A tryptophan on a beta strand marks this site on a thioesterase domain-containing protein, with acidic residues close by and a run of hydrophobic side chains across the neighbouring strands. A 68-residue minibinder was modelled against that surface and edited round by round. All structures and binding outcomes here were computed, and none was measured in an experiment.

Target sequence: MIHTVHTVRVRYGETDPMKYVYYGNYAEYFEVARVELFRSIGIAYDEIENRGIWLLVSEYHTKYLKPARYDEVLEIHTFIKKLPDGVRIIFDYEIYNPKGEKITEASTTLFFLNAKTGRIMPCSDFLLDLMKPYF

Starting binder: SFSRRLAAEMLMYFIKELGLSSDDIDLISEFVQALFKLDDDPEKRKEMEKLFKKDPKAFVREVKKMMQ

This is the structural model for those sequences.
């Protein structure tokens, strides 16, 4: 599987999502996590788009175990557990606070899209070749 | 163009409102392609963004017209 770790410092305003399932703040964390994961396997996110590939979130699942506080440095673990075999890629996430406690579990499912038309397409052989060494 | 976050919100709402699953690939692809066509009409795109925020059910009806 692919596994990467990065850190983020919680900014002001990011700590008020819990009245609703407010994925907006965490969605931003997970977008950065996906960018960092692709970087860890050798590709910048802009290069994916330059190759005509767009990724769009279609499902977002999260389980909030504990709150995150302003100015905490969170450790975000990001996983691709299965090589894409169609039009979807699934990322899994685990977030830890500075005390080492797991505070969040999440997943995002994204479609591969033609970047010009928005048509759903299979995962490219280019991306598959980058990911294959980890599986 | 729509931001990735806003496009994702629009798509997830569309799936839920129509009772679709992520396996309804053809309808989902048509919806996303309709959103991409709005890149050619920035004024309509702005109107559709405001419509989604104000009345997301009406937004879905308007996009469905575009999907023809």
């Amino acid at each position: 599987m692919i596994h990467t770790v990065h850190t983020v410092r919680v900014r002001y305003g990011e700590t008020d999502p819990m009245k609703y399932v407010y994925y907006g703040n965490y969605a931003e964390y997970f977008e950065v996590a996906r960018v960092e994961l692709f970087r860890s396997i050798g590709i910048a996110y802009d290069e994916i788009e330059n190759r005509g590939i767009w990724l769009l979130v279609s499902e977002y699942h999260t389980k909030y175990l504990k709150p995150a506080r302003y100015d905490e440095v969170l450790e975000i673990h990001t996983f691709i557990k299965k090589l894409p075999d169609g039009v979807r890629i699934i990322f899994d996430y685990e977030i830890y606070n500075p005390k080492g406690e797991k505070i969040t579990e999440a997943s995002t499912t994204l479609f591969f899209l033609n970047a010009k038309t928005g048509r759903i397409m299979p995962c490219s052989d280019f991306l598959l070749d980058l990911m294959k060494p980890y599986f | 163009s729509f931001s990735r976050r806003l496009a994702a919100e629009m798509l997830m709402y569309f799936i839920k409102e129509l009772g679709l699953s992520s396996d309804d690939i053809d309808l989902i692809s048509e919806f996303v392609q309709a959103l991409f066509k709005l890149d050619d009409d920035p004024e309509k795109r702005k109107e559709m963004e405001k419509l989604f925020k104000k009345d997301p059910k009406a937004f879905v009806r308007e996009v469905k017209k575009m999907m023809q």

The binder met the target with two helices and the loop between them. Each round edited the best design so far, called the parent.

## Round 1: position 4

Changing arginine 4 to proline seemed unfavorable to predicted binding. In the binder's first helix, Arg4 had formed salt bridges with target Glu31 and Glu49 and rested against Tyr45 and Trp54. Proline kept only the Trp54 contact, so losing the charge pairs probably contributed.

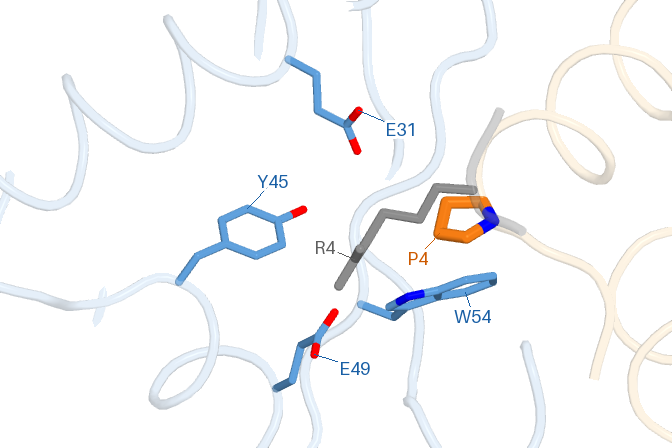
Arginine 4 to proline, with the old side chain gray, the new one orange, and target Glu31, Tyr45, Glu49 and Trp54 blue. Here and below, any dashes link polar atoms that lie close in one sampled model; a bond that most other predictions lack is treated as absent in the text.

## Round 2: position 8

The alanine 8 to glycine variant was predicted to lower affinity. The methyl group of Ala8, in the first helix, had sat against target Val57, whereas glycine only grazed Leu56 and Val57. Glycine likely left a small gap and may also have loosened the helix.

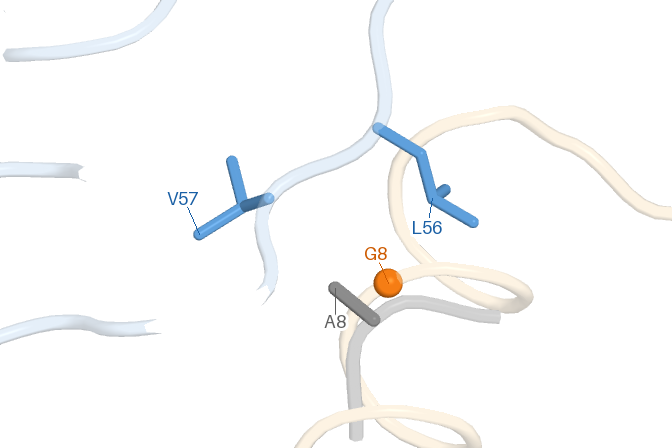
Alanine 8 to glycine, beside target Leu56 and Val57.

## Round 3: position 22

Against the parent, the serine 22 to glycine variant was expected to be the weaker binder. This loop residue kept its backbone hydrogen bond to target Arg88 but, without a hydroxyl, lost the one to Glu59.

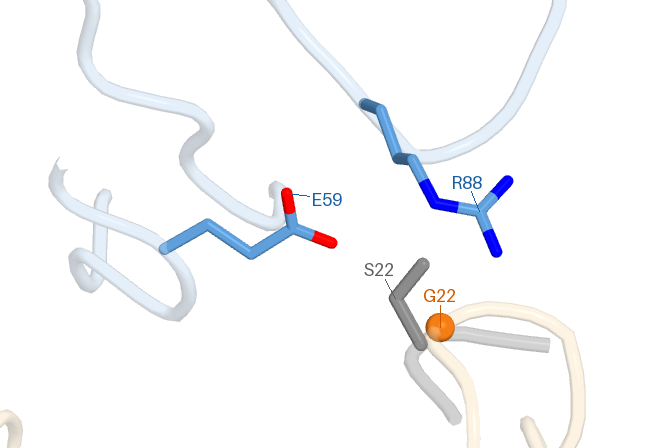
Serine 22 to glycine, with target Glu59 and Arg88.

## Round 4: positions 5, 28 and 36

Together, arginine 5 to threonine, isoleucine 28 to methionine and phenylalanine 36 to glutamine appeared highly unfavorable to modelled binding. Binder Arg5 had hydrogen-bonded to the backbone of target Gly24. In the second helix, Ile28 had touched target Phe111 and Ile120, while Phe36 had nestled among target Trp54, Leu113 and the loop from Ala115 to Gly118. The variant could not be placed reliably, and no single edit could be blamed.

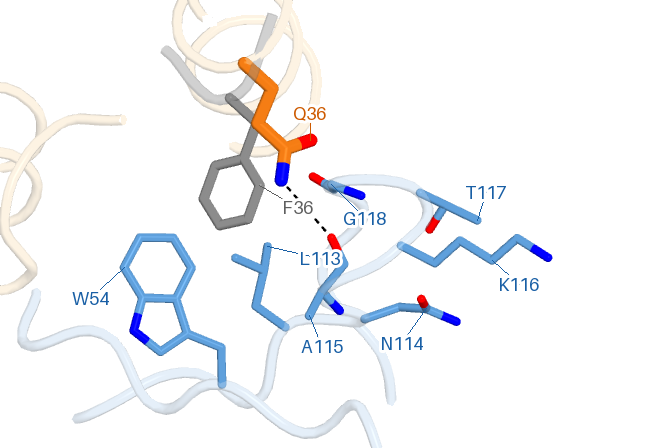
Phenylalanine 36 to glutamine, with target Trp54 and Leu113 through Gly118.

## Round 5: position 12

The methionine 12 to asparagine variant was computed to lower affinity sharply. Met12 had stretched from the first helix across target Ser58 and Glu59, and with asparagine no dependable binding arrangement emerged. A short polar amide probably could not cover that strand as the long, flexible methionine had.

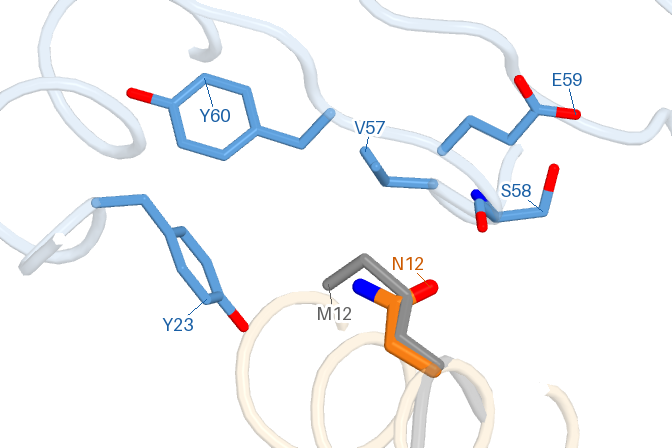
Methionine 12 to asparagine, laid onto the parent's pose near target Tyr23 and Val57 through Tyr60.

## Round 6: position 22

Compared with the parent, the serine 22 to tyrosine variant was predicted to bind far more weakly. Tyrosine traded the hydrogen bond with target Glu59 for one to the Ser58 backbone, leaned on both residues and kept the backbone bond to Arg88. These contacts did not explain so large a drop, though the ring may have been too bulky for the binder's loop.

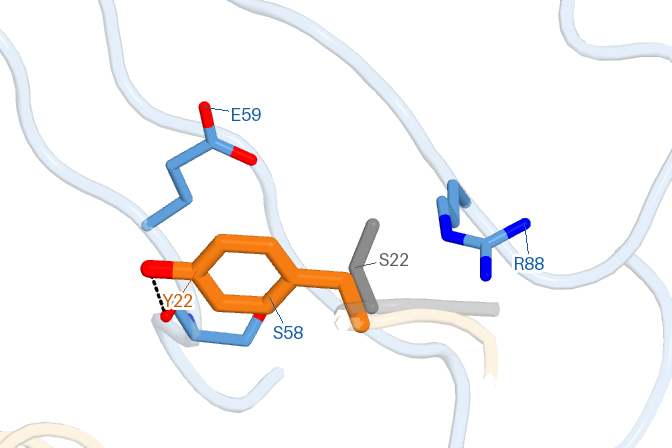
Serine 22 to tyrosine, with target Ser58, Glu59 and Arg88.

## Round 7: position 5

Placed in the parent, arginine 5 to lysine seemed unfavorable to computed binding. Lysine gave up the hydrogen bond to the backbone of target Gly24 and formed a salt bridge with Glu28. Since the charge was unchanged, arginine's reach and hydrogen-bonding geometry were probably what mattered.

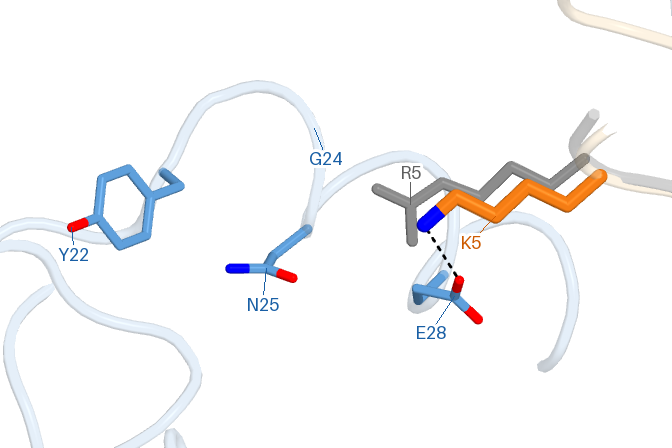
Arginine 5 to lysine, near target Tyr22, Gly24, Asn25 and Glu28.

## Round 8: position 8

The alanine 8 to isoleucine variant came out much lower in predicted affinity. Where alanine had fitted against target Val57, the branched replacement left the binder's placement uncertain. Taken with the glycine result, this suggested room for a methyl group and little more.

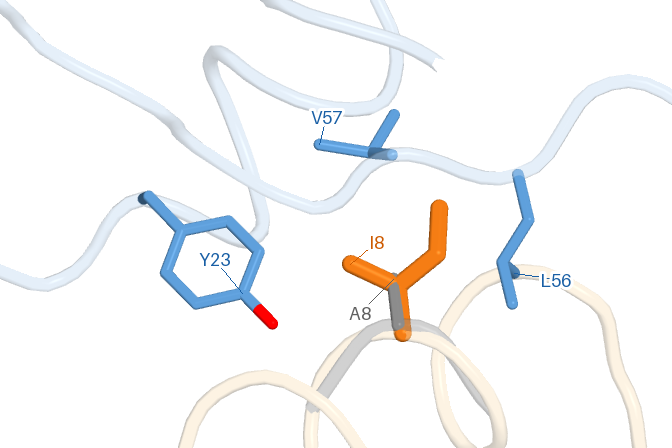
Alanine 8 to isoleucine, laid onto the parent's pose by target Tyr23, Leu56 and Val57.

## Round 9: position 4

Relative to the parent, the arginine 4 to phenylalanine variant was modelled as a far weaker binder. The ring lay against target Trp54, Leu55 and Leu56, but both of arginine's salt bridges disappeared.

Other contacts shifted too. Binder Met12, Ile15 and Ser22 picked up target Val57, Ser58 and Thr109, respectively, while binder Ala8, Leu11 and Asp23 lost target Val57, Ser58 and the Arg88 salt bridge. The new packing apparently did not repay those losses.

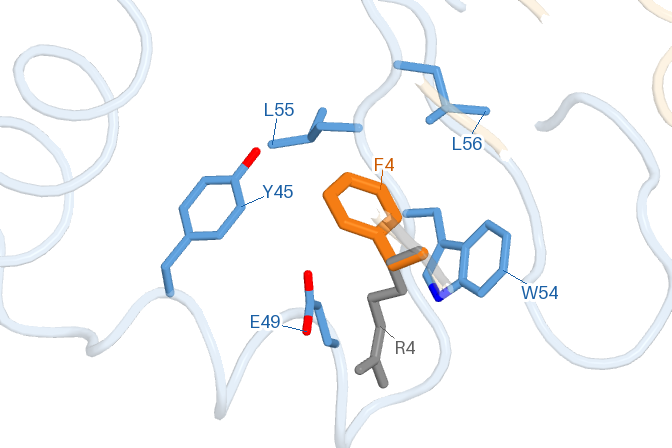
Arginine 4 to phenylalanine, with the parent laid onto the new pose near target Tyr45, Glu49 and Trp54 through Leu56.

## Round 10: positions 8, 9 and 28

Combining alanine 8 to leucine, glutamate 9 to histidine and isoleucine 28 to methionine looked very unfavorable to predicted binding. Binder Ala8 and Ile28 had both made hydrophobic contacts, whereas Glu9 had no consistent partner. No trustworthy complex resulted. Crowding at position 8 would fit the isoleucine result, but this round did not isolate it.

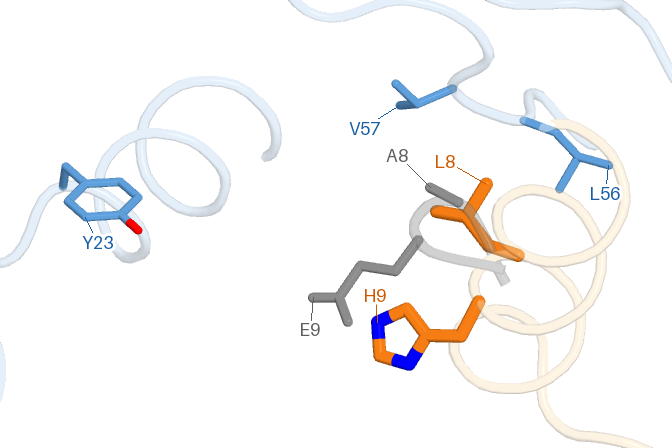
Alanine 8 to leucine and glutamate 9 to histidine, with target Tyr23, Leu56 and Val57.

## Round 11: positions 2, 4 and 7

The variant carrying phenylalanine 2 to tyrosine, arginine 4 to glutamate and alanine 7 to histidine was predicted to lower affinity greatly. Binder Phe2 and Ala7 had only brushed target Trp54 and Leu56, respectively. The variant had no well-defined position on the target. Repulsion between its Glu4 and target Glu31 and Glu49 was plausible, although the other edits may have contributed.

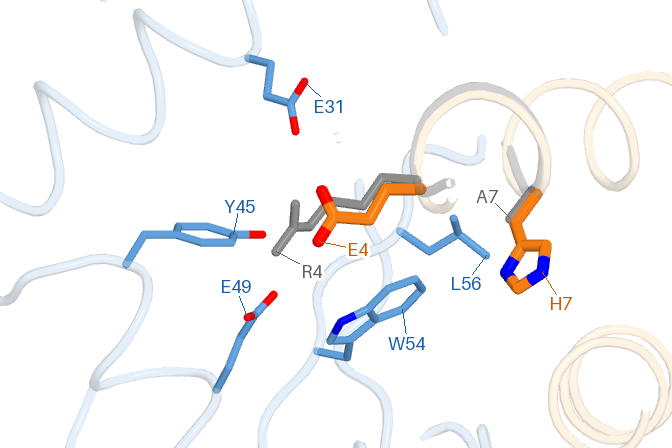
Arginine 4 to glutamate and alanine 7 to histidine, laid onto the parent's pose by target Glu31, Tyr45, Glu49, Trp54 and Leu56.

## Round 12: position 22

Against the parent, the serine 22 to asparagine variant was expected to be the stronger binder. Asparagine preserved the bonds to target Glu59 and Arg88, added a hydrogen bond to Ser58 and touched Phe111. Its amide probably reached more partners than serine's hydroxyl without tyrosine's bulk. This variant replaced the starting design as the parent.

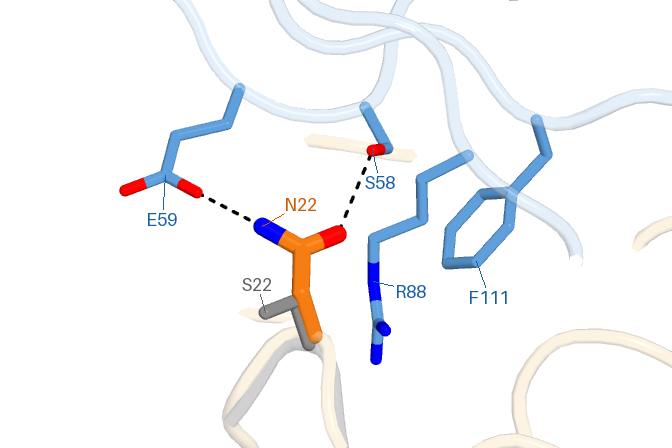
Serine 22 to asparagine, with target Ser58, Glu59, Arg88 and Phe111.

## Round 13: positions 4, 7 and 33

Together, arginine 4 to lysine, alanine 7 to methionine and glutamine 33 to glutamate seemed favorable to predicted binding. Binder Lys4 kept the salt bridge to target Glu49 and the Trp54 contact, but let go of Glu31 and Tyr45. Binder Met7 settled onto target Trp54 and Leu56, a hydrophobic patch that alanine had hardly reached. Binder Glu33 stayed against target Gly118 and Arg119, and its new negative charge paired with that arginine.

The gain could not be assigned to any one edit. All three joined Asn22 in the new parent.

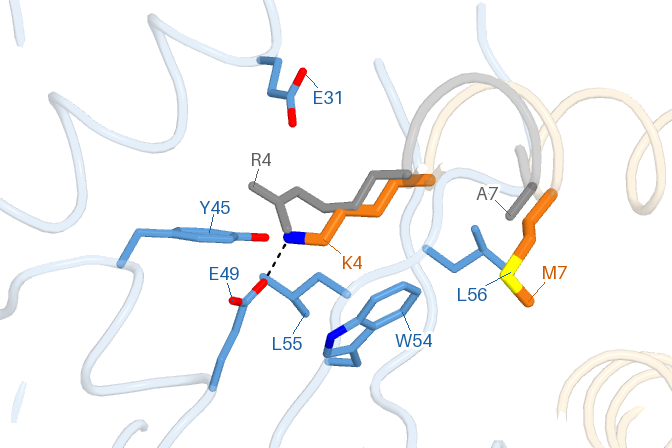
Arginine 4 to lysine and alanine 7 to methionine, with target Glu31, Tyr45, Glu49 and Trp54 through Leu56.

## Round 14: positions 25, 29 and 32

The variant with isoleucine 25 to phenylalanine, serine 29 to histidine and valine 32 to alanine was computed to lower affinity steeply. Along the binder's second helix, Ile25 had met target Phe111 and Ile120, Ser29 had hydrogen-bonded to the backbone of target Ile120, and Val32 had covered target Leu56, Leu113 and Gly118. No reliable placement remained. Enlarging two side chains while shrinking a third may have spoiled a close fit.

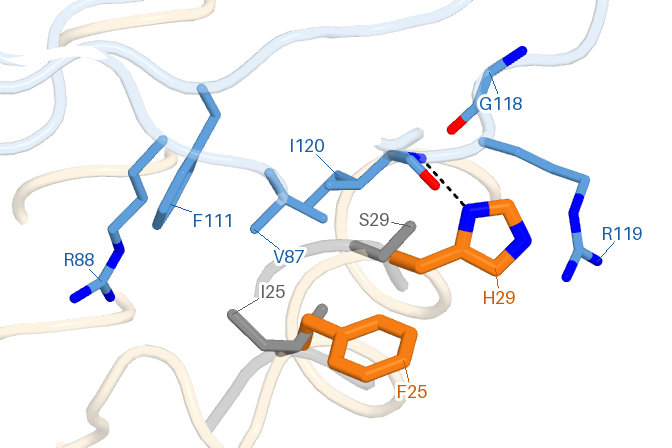
Serine 29 to histidine and isoleucine 25 to phenylalanine, near target Val87, Arg88, Phe111 and Gly118 through Ile120.

## Round 15: positions 4, 33 and 36

Compared with the parent, lysine 4 to glutamate, glutamate 33 to valine and phenylalanine 36 to tyrosine gave a much weaker predicted binder. The edits removed the charges paired with target Glu49 and Arg119 and added a hydroxyl to the ring beside target Trp54 and Leu113. The resulting complex was too uncertain to show which mattered most.

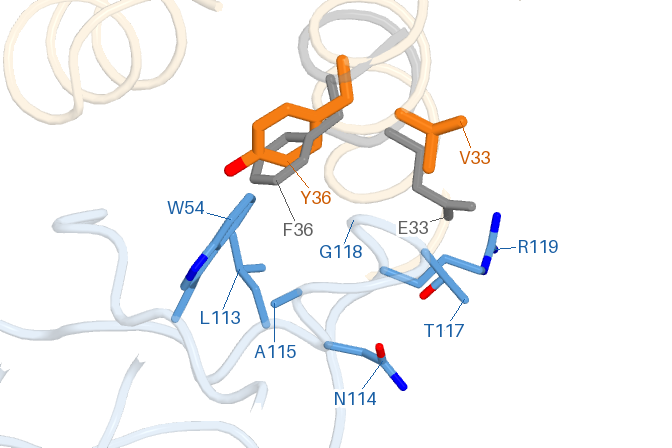
Phenylalanine 36 to tyrosine and glutamate 33 to valine, near target Trp54, Leu113, Gly118 and Arg119.

## Round 16: positions 2, 4 and 36

Combining phenylalanine 2 to leucine, lysine 4 to glutamate and phenylalanine 36 to methionine appeared strongly unfavorable to modelled binding. Binder Phe2 had made no lasting contact, while Lys4 and Phe36 had both touched target Trp54. The variant found no convincing orientation. An acid facing target Glu49 was again a likely burden, but could not be separated from the loss of the rings.

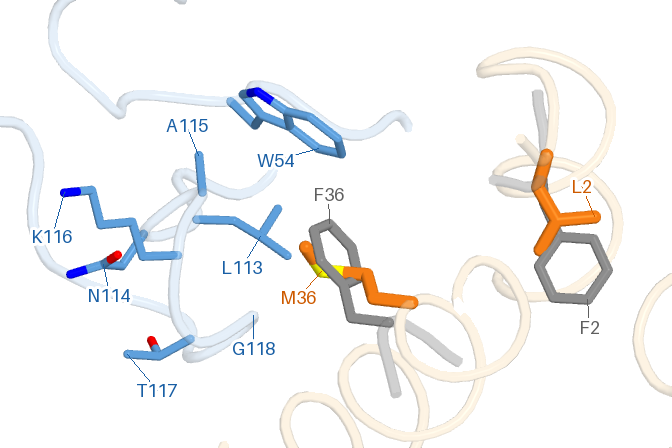
Phenylalanine 36 to methionine and phenylalanine 2 to leucine, with target Trp54 and Leu113 through Gly118.

## The best design

The design from round 13 was the best overall, carrying arginine 4 to lysine, alanine 7 to methionine, serine 22 to asparagine and glutamine 33 to glutamate. Its interface was modelled with confidence, and it was predicted to bind far better than the start.

Final binder: SFSKRLMAEMLMYFIKELGLSNDDIDLISEFVEALFKLDDDPEKRKEMEKLFKKDPKAFVREVKKMMQ

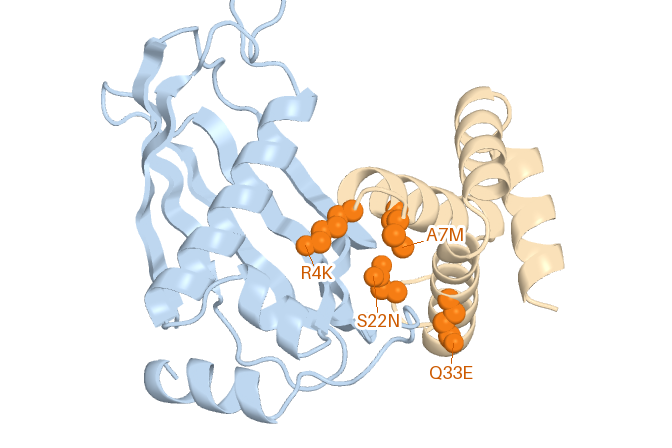
The whole final complex, with the target pale blue, the binder pale orange and the side chains that differ from the start as orange spheres.

## What this target wants

On the binder's first helix, the predictions favored a positive residue at position 4 facing target Glu49, arginine at 5, alanine at 8 and methionine at 12. In the loop, asparagine was the best residue tried at 22, next to Asp23 and its salt bridge with target Arg88. Met7 over target Trp54 and Leu56, and Glu33 beside target Arg119, were favored as a set with Lys4.

On the second helix, the favored designs kept hydrophobic Ile25, Ile28, Val32 and Phe36 and the small, hydrogen-bonding Ser29, although these were only ever edited in combinations. The predictions argued against proline, phenylalanine and probably glutamate at binder position 4, lysine at 5, glycine or a bulky side chain at 8 or 22, and a short polar residue at 12.